Biochemist: The target is alkylmercury lyase from Promicromonosporaceae, possibly a single domain of it: MKVELLVVDACPNEAPARDVLRRVLDRVGVNVPIATVVIADDDQAQRYGFHGSPSFHVDGQDVFPVPGARPGVACRVYPTSAGLRGVPDDEALAAAVAARAAR

The starting design is a 92-residue minibinder: SLQQKKVKKFIEKLLKRMGKDEGLSVVVERADPKDPDLFIMEAKSKNELSAEDMERVVREFKTQNYTAQIMTIEKNKDGTMTNTFLLQRHPN

Predicted structure:
């Protein structure tokens, strides 16, 4: 199981996203390191299926699918219980990771 | 398509009422060829949309039987902003 945190350079949400992702992985019992991928341009964004910073991938796939959206260097926005934020709620990310971890 | 044209006209009028339509260009496309009620809406303008502006867009689309969700914000090299929304139509 491969877990990736995808960000643009100097993303202000990288540290909070890593914190949320670490807490979620610990909660669901997934003891793997978080690989950080820095996306530098639209060509890399396309190769990785990257739809804005931060994104969360499990086994190479975004845990929050974005059908029809084109990959690109952008800021990702997440709906949360406290409104629109740069990182998802712990509960939302946990559900998304658990759905991908199911065999 | 008729729904794509309606969505485009609606967001153009809405952003104009909000004073957020400077240099506005809107593209609406089907997000999934298998789902006639799912769209990607890209709104590009010189204006920045605040979180409050985006929440208003969501509320206004709800009155039109669309669930709207902001997906990404991009600052373009020319200084314009592109805000990309996912729209789900809920026909009555």
């Amino acid at each position: 199981m491969k877990v990736e945190l995808l960000v643009v350079d100097a993303c202000p949400n990288e540290a909070p996203a890593r914190d949320v992702l670490r807490r979620v992985l610990d909660r669901v019992g997934v003891n793997v390191p978080i690989a950080t991928v820095v996306i530098a341009d639209d060509d890399q964004a396309q190769r990785y299926g990257f739809h804005g910073s931060p994104s969360f991938h499990v086994d190479g796939q975004d845990v929050f699918p974005v059908p029809g959206a084109r990959p690109g260097v952008a800021c990702r926005v997440y709906p949360t219980s406290a409104g629109l934020r740069g990182v998802p709620d712990d509960e939302a990310l946990a559900a998304a990771v658990a759905a991908r971890a199911a065999r | 398509s008729l729904q794509q044209k309606k969505v485009k006209k609606f967001i153009e009028k809405l952003l104009k009422r909000m004073g957020k339509d400077e240099g506005l260009s809107v593209v609406v496309e089907r997000a999934d060829p298998k789902d006639p009620d799912l769209f990607i809406m890209e709104a590009k303008s010189k204006n920045e949309l605040s979180a409050e502006d985006m929440e208003r867009v969501v509320r206004e689309f709800k009155t039109q039987n669309y669930t709207a969700q902001i997906m990404t914000i991009e600052k373009n090299k020319d200084g314009t902003m592109t805000n990309t929304f996912l729209l789900q139509r809920h026909p009555n």

Where do they meet?

Structural biologist: Binder strand 3 pairs through backbone hydrogen bonds with the target strand running from C75 to V77. Around it lie the target's loop residues H51, V66 to R70, V73, A74 and G83 to G86, and its helical D42. All structures here are computed, and binding effects are predicted from them, not measured. Each step is compared with the parent, the best design so far.

Biochemist: What does A31->I do in the binder's loop?

Structural biologist: It ranks lower, so alanine stays. The backbone of A31 hydrogen bonds to that of target G68, whereas the isoleucine variant cannot be placed reliably. A branched side chain may crowd this approach, but there are no new contacts to check.

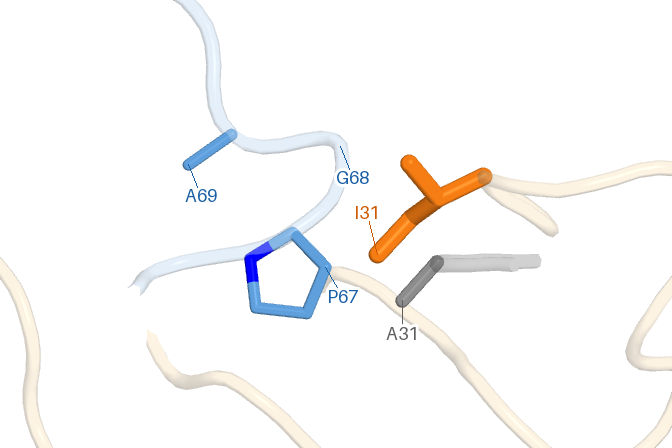
Binder change A31->I, with the old side chain in gray, the new one in orange and target P67, G68 and A69 in blue. Each close-up shows one of several predicted models, with close polar atoms joined by dashes; the discussion ignores those that don't recur across predictions.

Biochemist: And A51->F, in helix 2?

Structural biologist: The modelled interface improves greatly, and this becomes the parent. Alanine only grazes target L84, while phenylalanine lies against both V77 and L84. Binder E55 also comes to rest on that leucine. The ring probably fills a hydrophobic space that a methyl group cannot span.

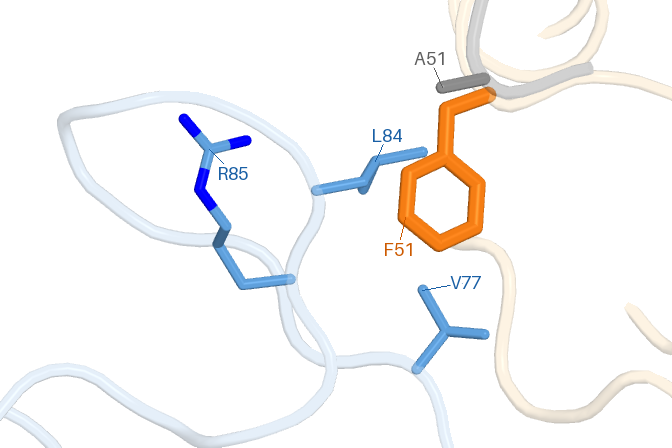
Binder change A51->F beside target V77, L84 and R85.

Biochemist: How does M71->L fare in strand 3?

Structural biologist: It comes out ahead in the prediction and is kept. Both residues touch target V66 and share a backbone hydrogen bond with target V77, so the contacts don't explain the gain. Leucine may offer similar hydrophobic packing with less flexibility.

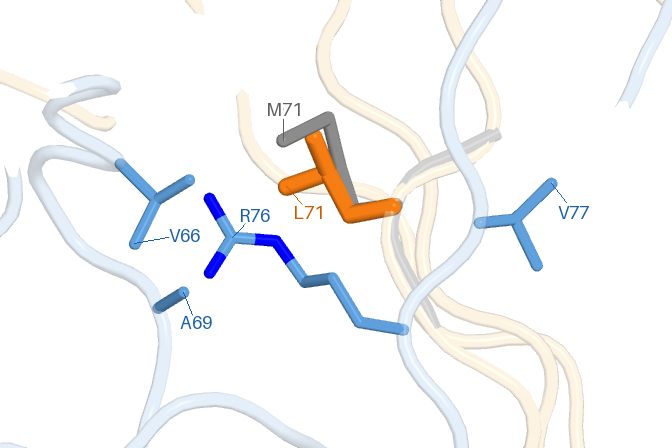
Binder change M71->L with target V66, A69, R76 and V77.

Biochemist: What about E55->M, in helix 2?

Structural biologist: It is predicted to be very damaging, and glutamate remains. E55 rests against target L84, but with methionine no dependable binding arrangement emerges. A hydrophobic side chain might seem a natural partner for leucine, and the structures leave the loss unexplained.

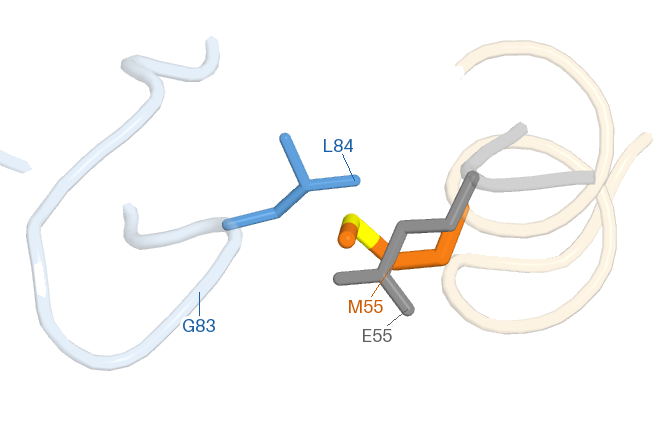
Binder change E55->M near target G83 and L84.

Biochemist: What follows from reversing a charge in strand 3, with E74->K?

Structural biologist: That is expected to enhance affinity, and it carries forward. Glutamate puts a negative charge near target D42. Lysine forms a salt bridge there, adds a hydrogen bond to the backbone of target V73 and keeps contact with target A74. Turning repulsion into attraction is the likely benefit.

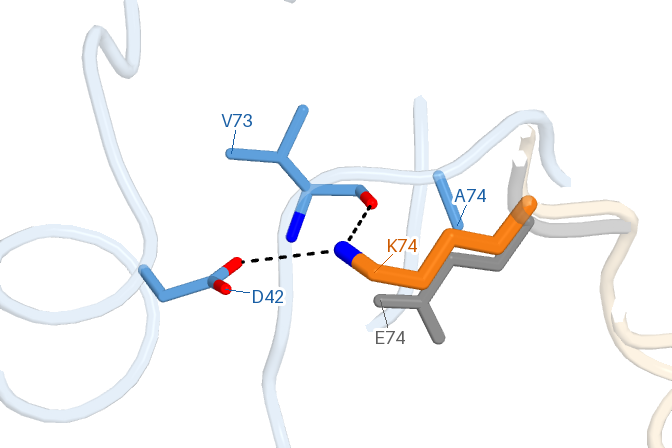
Binder change E74->K with target D42, V73 and A74.

Biochemist: Suppose T72->E and I73->M come together in that strand?

Structural biologist: The modelled interface deteriorates sharply, so neither is kept. In the parent, T72 lies along target A74, C75 and R76, while binder I73 pairs with the backbone of target C75 and touches V77. The variant has no trustworthy placement. Strand pairing may be disturbed, but either change could be responsible.

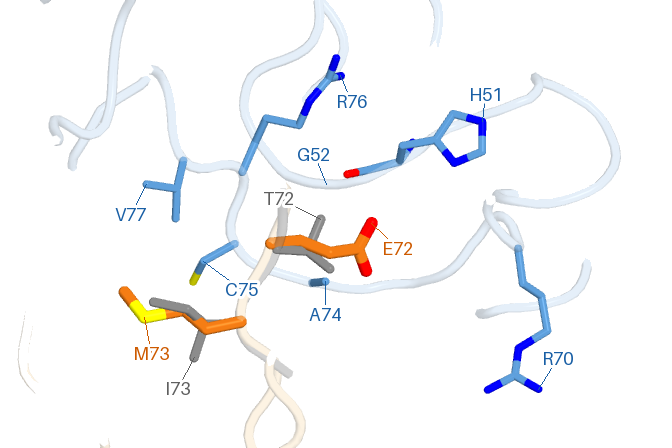
Binder changes T72->E and I73->M, with target residues including A74, C75, R76 and V77.

Biochemist: Back in helix 2, how does E55->L compare?

Structural biologist: It comes out behind in the prediction and is dropped. Leucine touches target L84 as glutamate does, but binder M54 loses its contact with that residue, and binder K74 loses its hydrogen bond to target V73. Extra hydrophobicity at this position apparently brings no advantage.

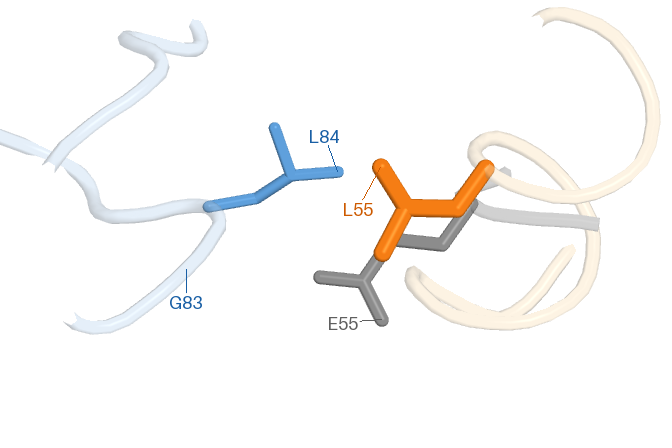
Binder change E55->L beside target G83 and L84.

Biochemist: What of A31->W in the loop, with E42->Y in strand 2?

Structural biologist: The pair ranks far lower, and the parent stands. Tryptophan leans on target P67 and G68, but alanine's backbone hydrogen bond is gone. Tyrosine touches and hydrogen bonds to target R70 in place of glutamate's salt bridge, and binder L71 gains contact with target R76. The added packing may not repay the lost interactions, though this step cannot separate the changes.

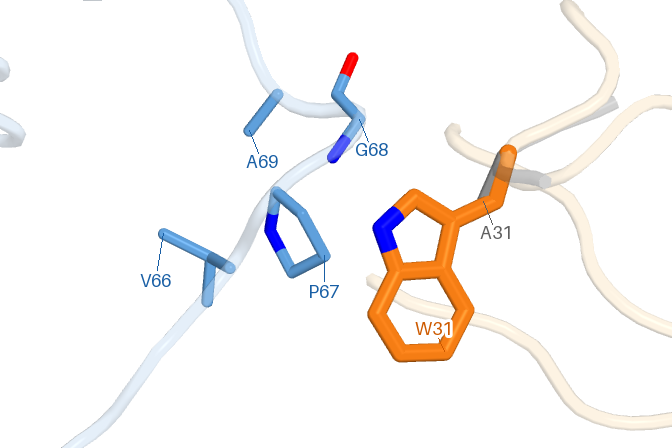
Binder change A31->W with target V66, P67, G68 and A69.

Biochemist: And I73->Y alone, in strand 3?

Structural biologist: It is predicted to be tolerated, with no clear gain, so isoleucine stays. Tyrosine preserves the backbone bond to target C75 and the contact with V77, and also presses against C75. Binder E29 gains a salt bridge to target R70, but binder A31, M54 and T72 lose their respective links to target G68, L84 and R76. These shifts may cancel.

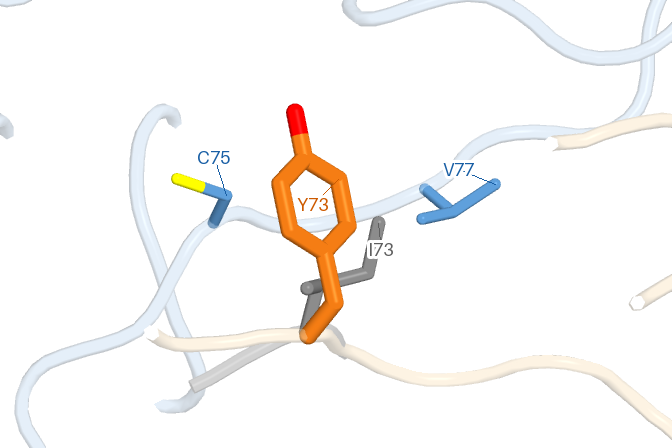
Binder change I73->Y beside target C75 and V77.

Biochemist: What happens with K13->E in helix 1 and Q88->K in strand 4?

Structural biologist: The design ranks about level with the parent, and neither is adopted. Neither position makes lasting contact with the target before or after, which probably explains the indifference.

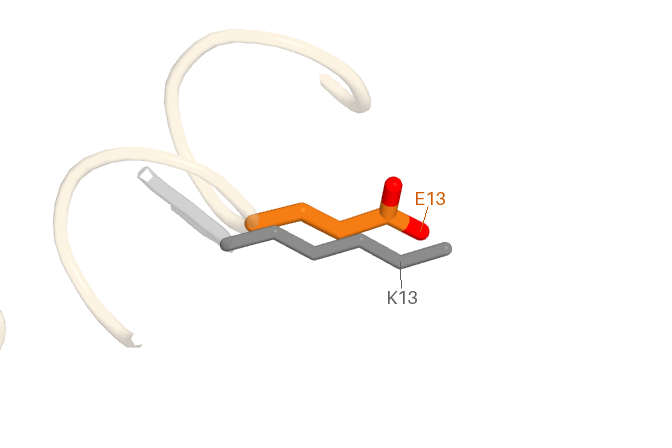
Binder change K13->E, with no target residue near enough to be drawn.

Biochemist: How about K74->I, in strand 3?

Structural biologist: That is expected to reduce affinity substantially, so lysine is retained. Isoleucine still touches target A74, but its side chain can make neither the salt bridge to D42 nor the hydrogen bond to V73. This suggests that packing alone is a poor substitute for lysine's charged tip.

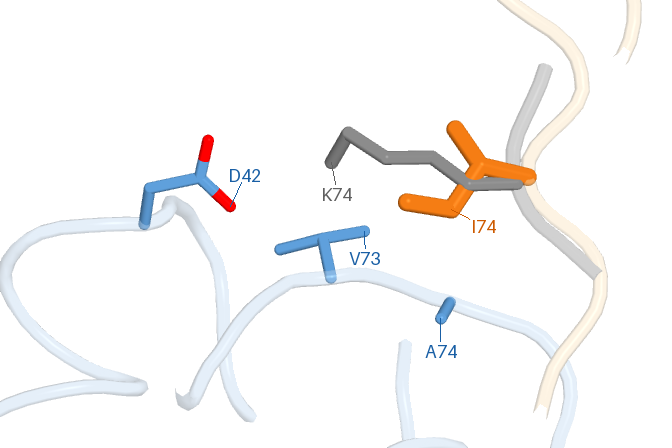
Binder change K74->I with target D42, V73 and A74.

Biochemist: And I40->V in strand 2, together with F51->Y in helix 2?

Structural biologist: They come out about even in the prediction, leaving the parent unchanged. The shorter valine keeps contact with target G68 but loses A69. Tyrosine preserves the ring's contacts with target V77 and L84 and also reaches R85. Either aromatic seems to fit, although opposing effects of the changes could be hidden.

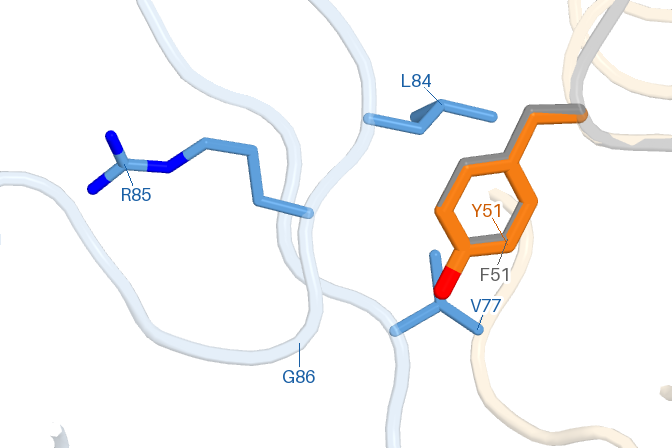
Binder change F51->Y among target V77, L84, R85 and G86.

Biochemist: What do A31->P in the loop and I70->D in strand 3 do?

Structural biologist: The combination is predicted to be tolerated but no better, and it is not carried forward. Proline touches target P67 and gives up the backbone bond to G68. Aspartate trades isoleucine's contacts with target V77 and L84 for a hydrogen bond to H51, a salt bridge to R76 and contact with V66.

Elsewhere, binder E55 gains a hydrogen bond to the backbone of target L84, and binder L71 shifts from target V66 to P79 and L84. Binder I40 and M54 lose touch with target A69 and L84, respectively. So contacts can rearrange widely without a net benefit.

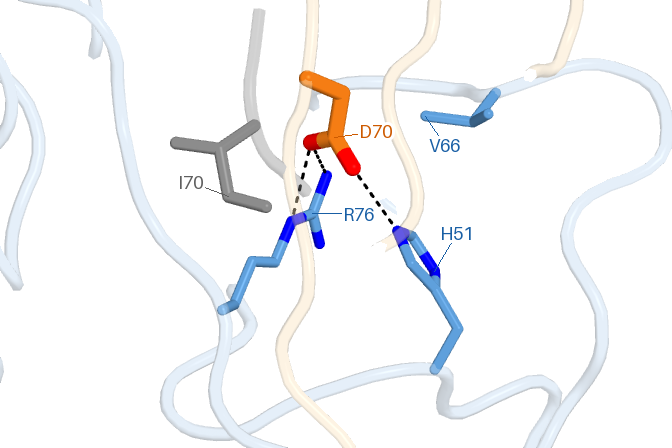
Binder change I70->D near target H51, V66 and R76, with the old binder overlaid on the new pose.

Biochemist: What about I40->T with I70->A, in strands 2 and 3?

Structural biologist: Together they are predicted to be advantageous, and both enter the parent. Threonine only brushes target G68 and A69, where isoleucine sits snugly, and alanine keeps target V77 but loses L84. Binder E29 gains a salt bridge to target R70, and binder E55 a hydrogen bond to the backbone of target L84.

Meanwhile, binder A31 swaps its hydrogen bond to target G68 for simple contact, binder T72 leaves target R76, and binder K74 loses its bond to target V73. Smaller side chains may let the binder settle differently, but neither change can be credited alone.

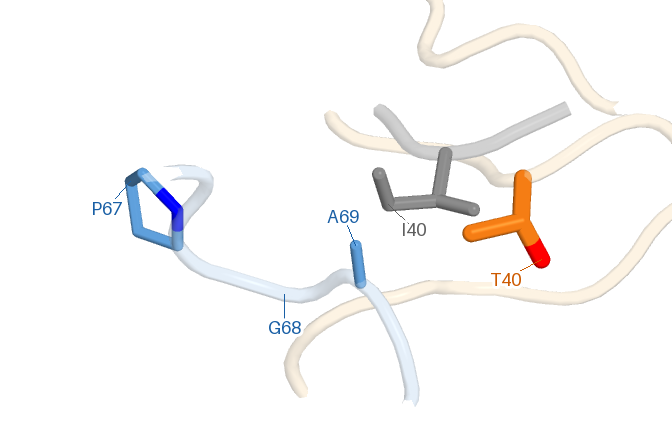
Binder change I40->T beside target P67, G68 and A69.

Biochemist: How do E55->A in helix 2 and T72->W in strand 3 fare?

Structural biologist: They come out far behind in the prediction and are discarded. Alanine loses glutamate's hydrogen bond to the backbone of target L84 and scarcely reaches that residue. Threonine touches target A74 and C75, whereas tryptophan spreads over H51, V66, A69 and A74. The cost could lie in the missing glutamate, the bulky ring or both.

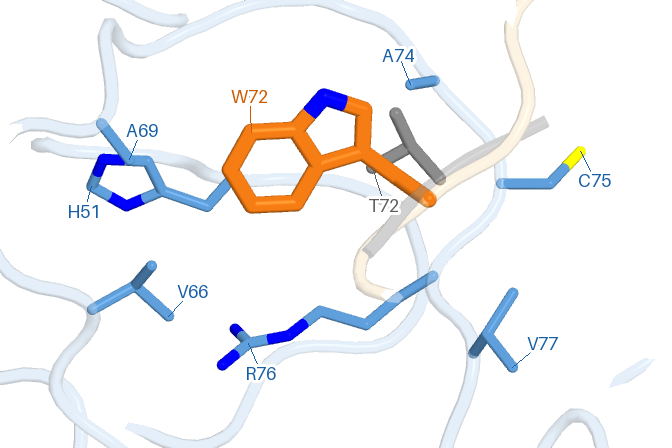
Binder change T72->W, with target residues including H51, V66, A69, A74 and C75.

Biochemist: And T72->M by itself?

Structural biologist: It ranks about the same, so threonine stays. Methionine keeps target A74 and exchanges C75 for H51. Binder L38 and T40 gain contact with target P67 and G68, respectively, and binder K74 regains its bond to target V73, while binder A31 loses target G68. There seems to be room for a longer, flexible side chain, but no reward.

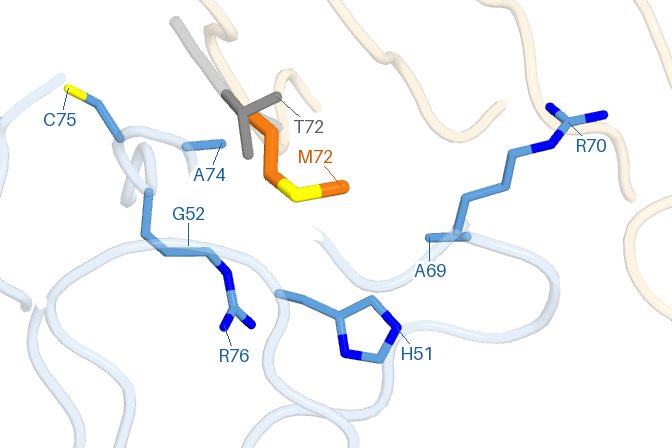
Binder change T72->M, with target residues including H51, A74, C75 and R76.

Biochemist: What does K74->M do in the same strand?

Structural biologist: The modelled interface deteriorates, and lysine is kept. Methionine forfeits the salt bridge to target D42 and only skims V73 and A74. Binder L38, T40 and T72 gain contact with target P67, G68 and R76, respectively, while binder A31 loses target G68. Since methionine is nearly as long as lysine, the missing charge is the likely cause.

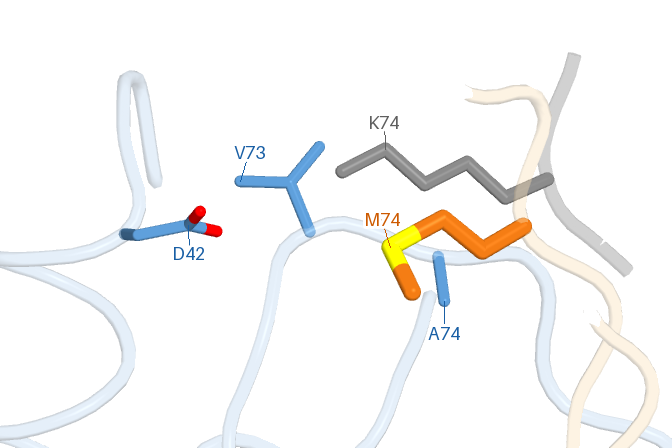
Binder change K74->M with target D42, V73 and A74.

Biochemist: Which design is best overall?

Structural biologist: The one carrying I40->T, A51->F, I70->A, M71->L and E74->K. It ranks far higher than the start, and its interface is predicted with confidence.

Its sequence is: SLQQKKVKKFIEKLLKRMGKDEGLSVVVERADPKDPDLFTMEAKSKNELSFEDMERVVREFKTQNYTAQALTIKKNKDGTMTNTFLLQRHPN

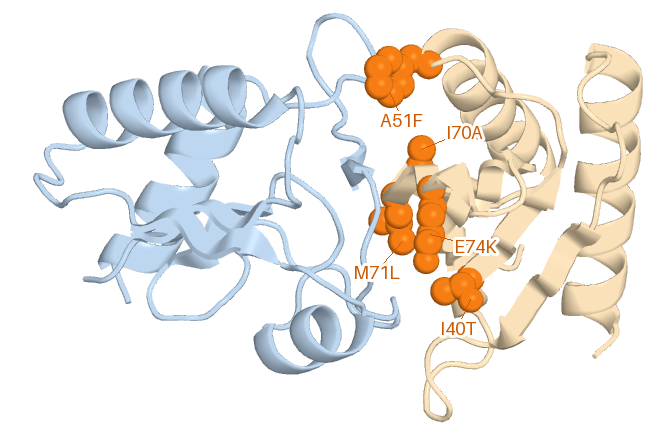
The whole final complex, with the target in pale blue, the binder in pale orange and side chains that differ from the start as orange spheres.

Biochemist: So what does this target want from a binder?

Structural biologist: The predictions favor a strand whose positions 71 and 73 pair with the backbone of target V77 and C75, with leucine at 71 and isoleucine or tyrosine at 73. Threonine or methionine fits between them. They favor an aromatic ring at binder 51 against target V77 and L84, lysine at binder 74 facing target D42, and glutamate at binder 55 beside target L84. Binder E29 and E42 both offer negative charge to target R70, though neither is varied alone. Threonine at binder 40 and alanine at 70 are favored as a pair.

The predictions argue against acidic or hydrophobic residues at binder 74, methionine or leucine at 55, and isoleucine in place of the small alanine at 31. Tryptophan at 31 or 72 and glutamate at 72 also deserve caution, though each appears only alongside another change.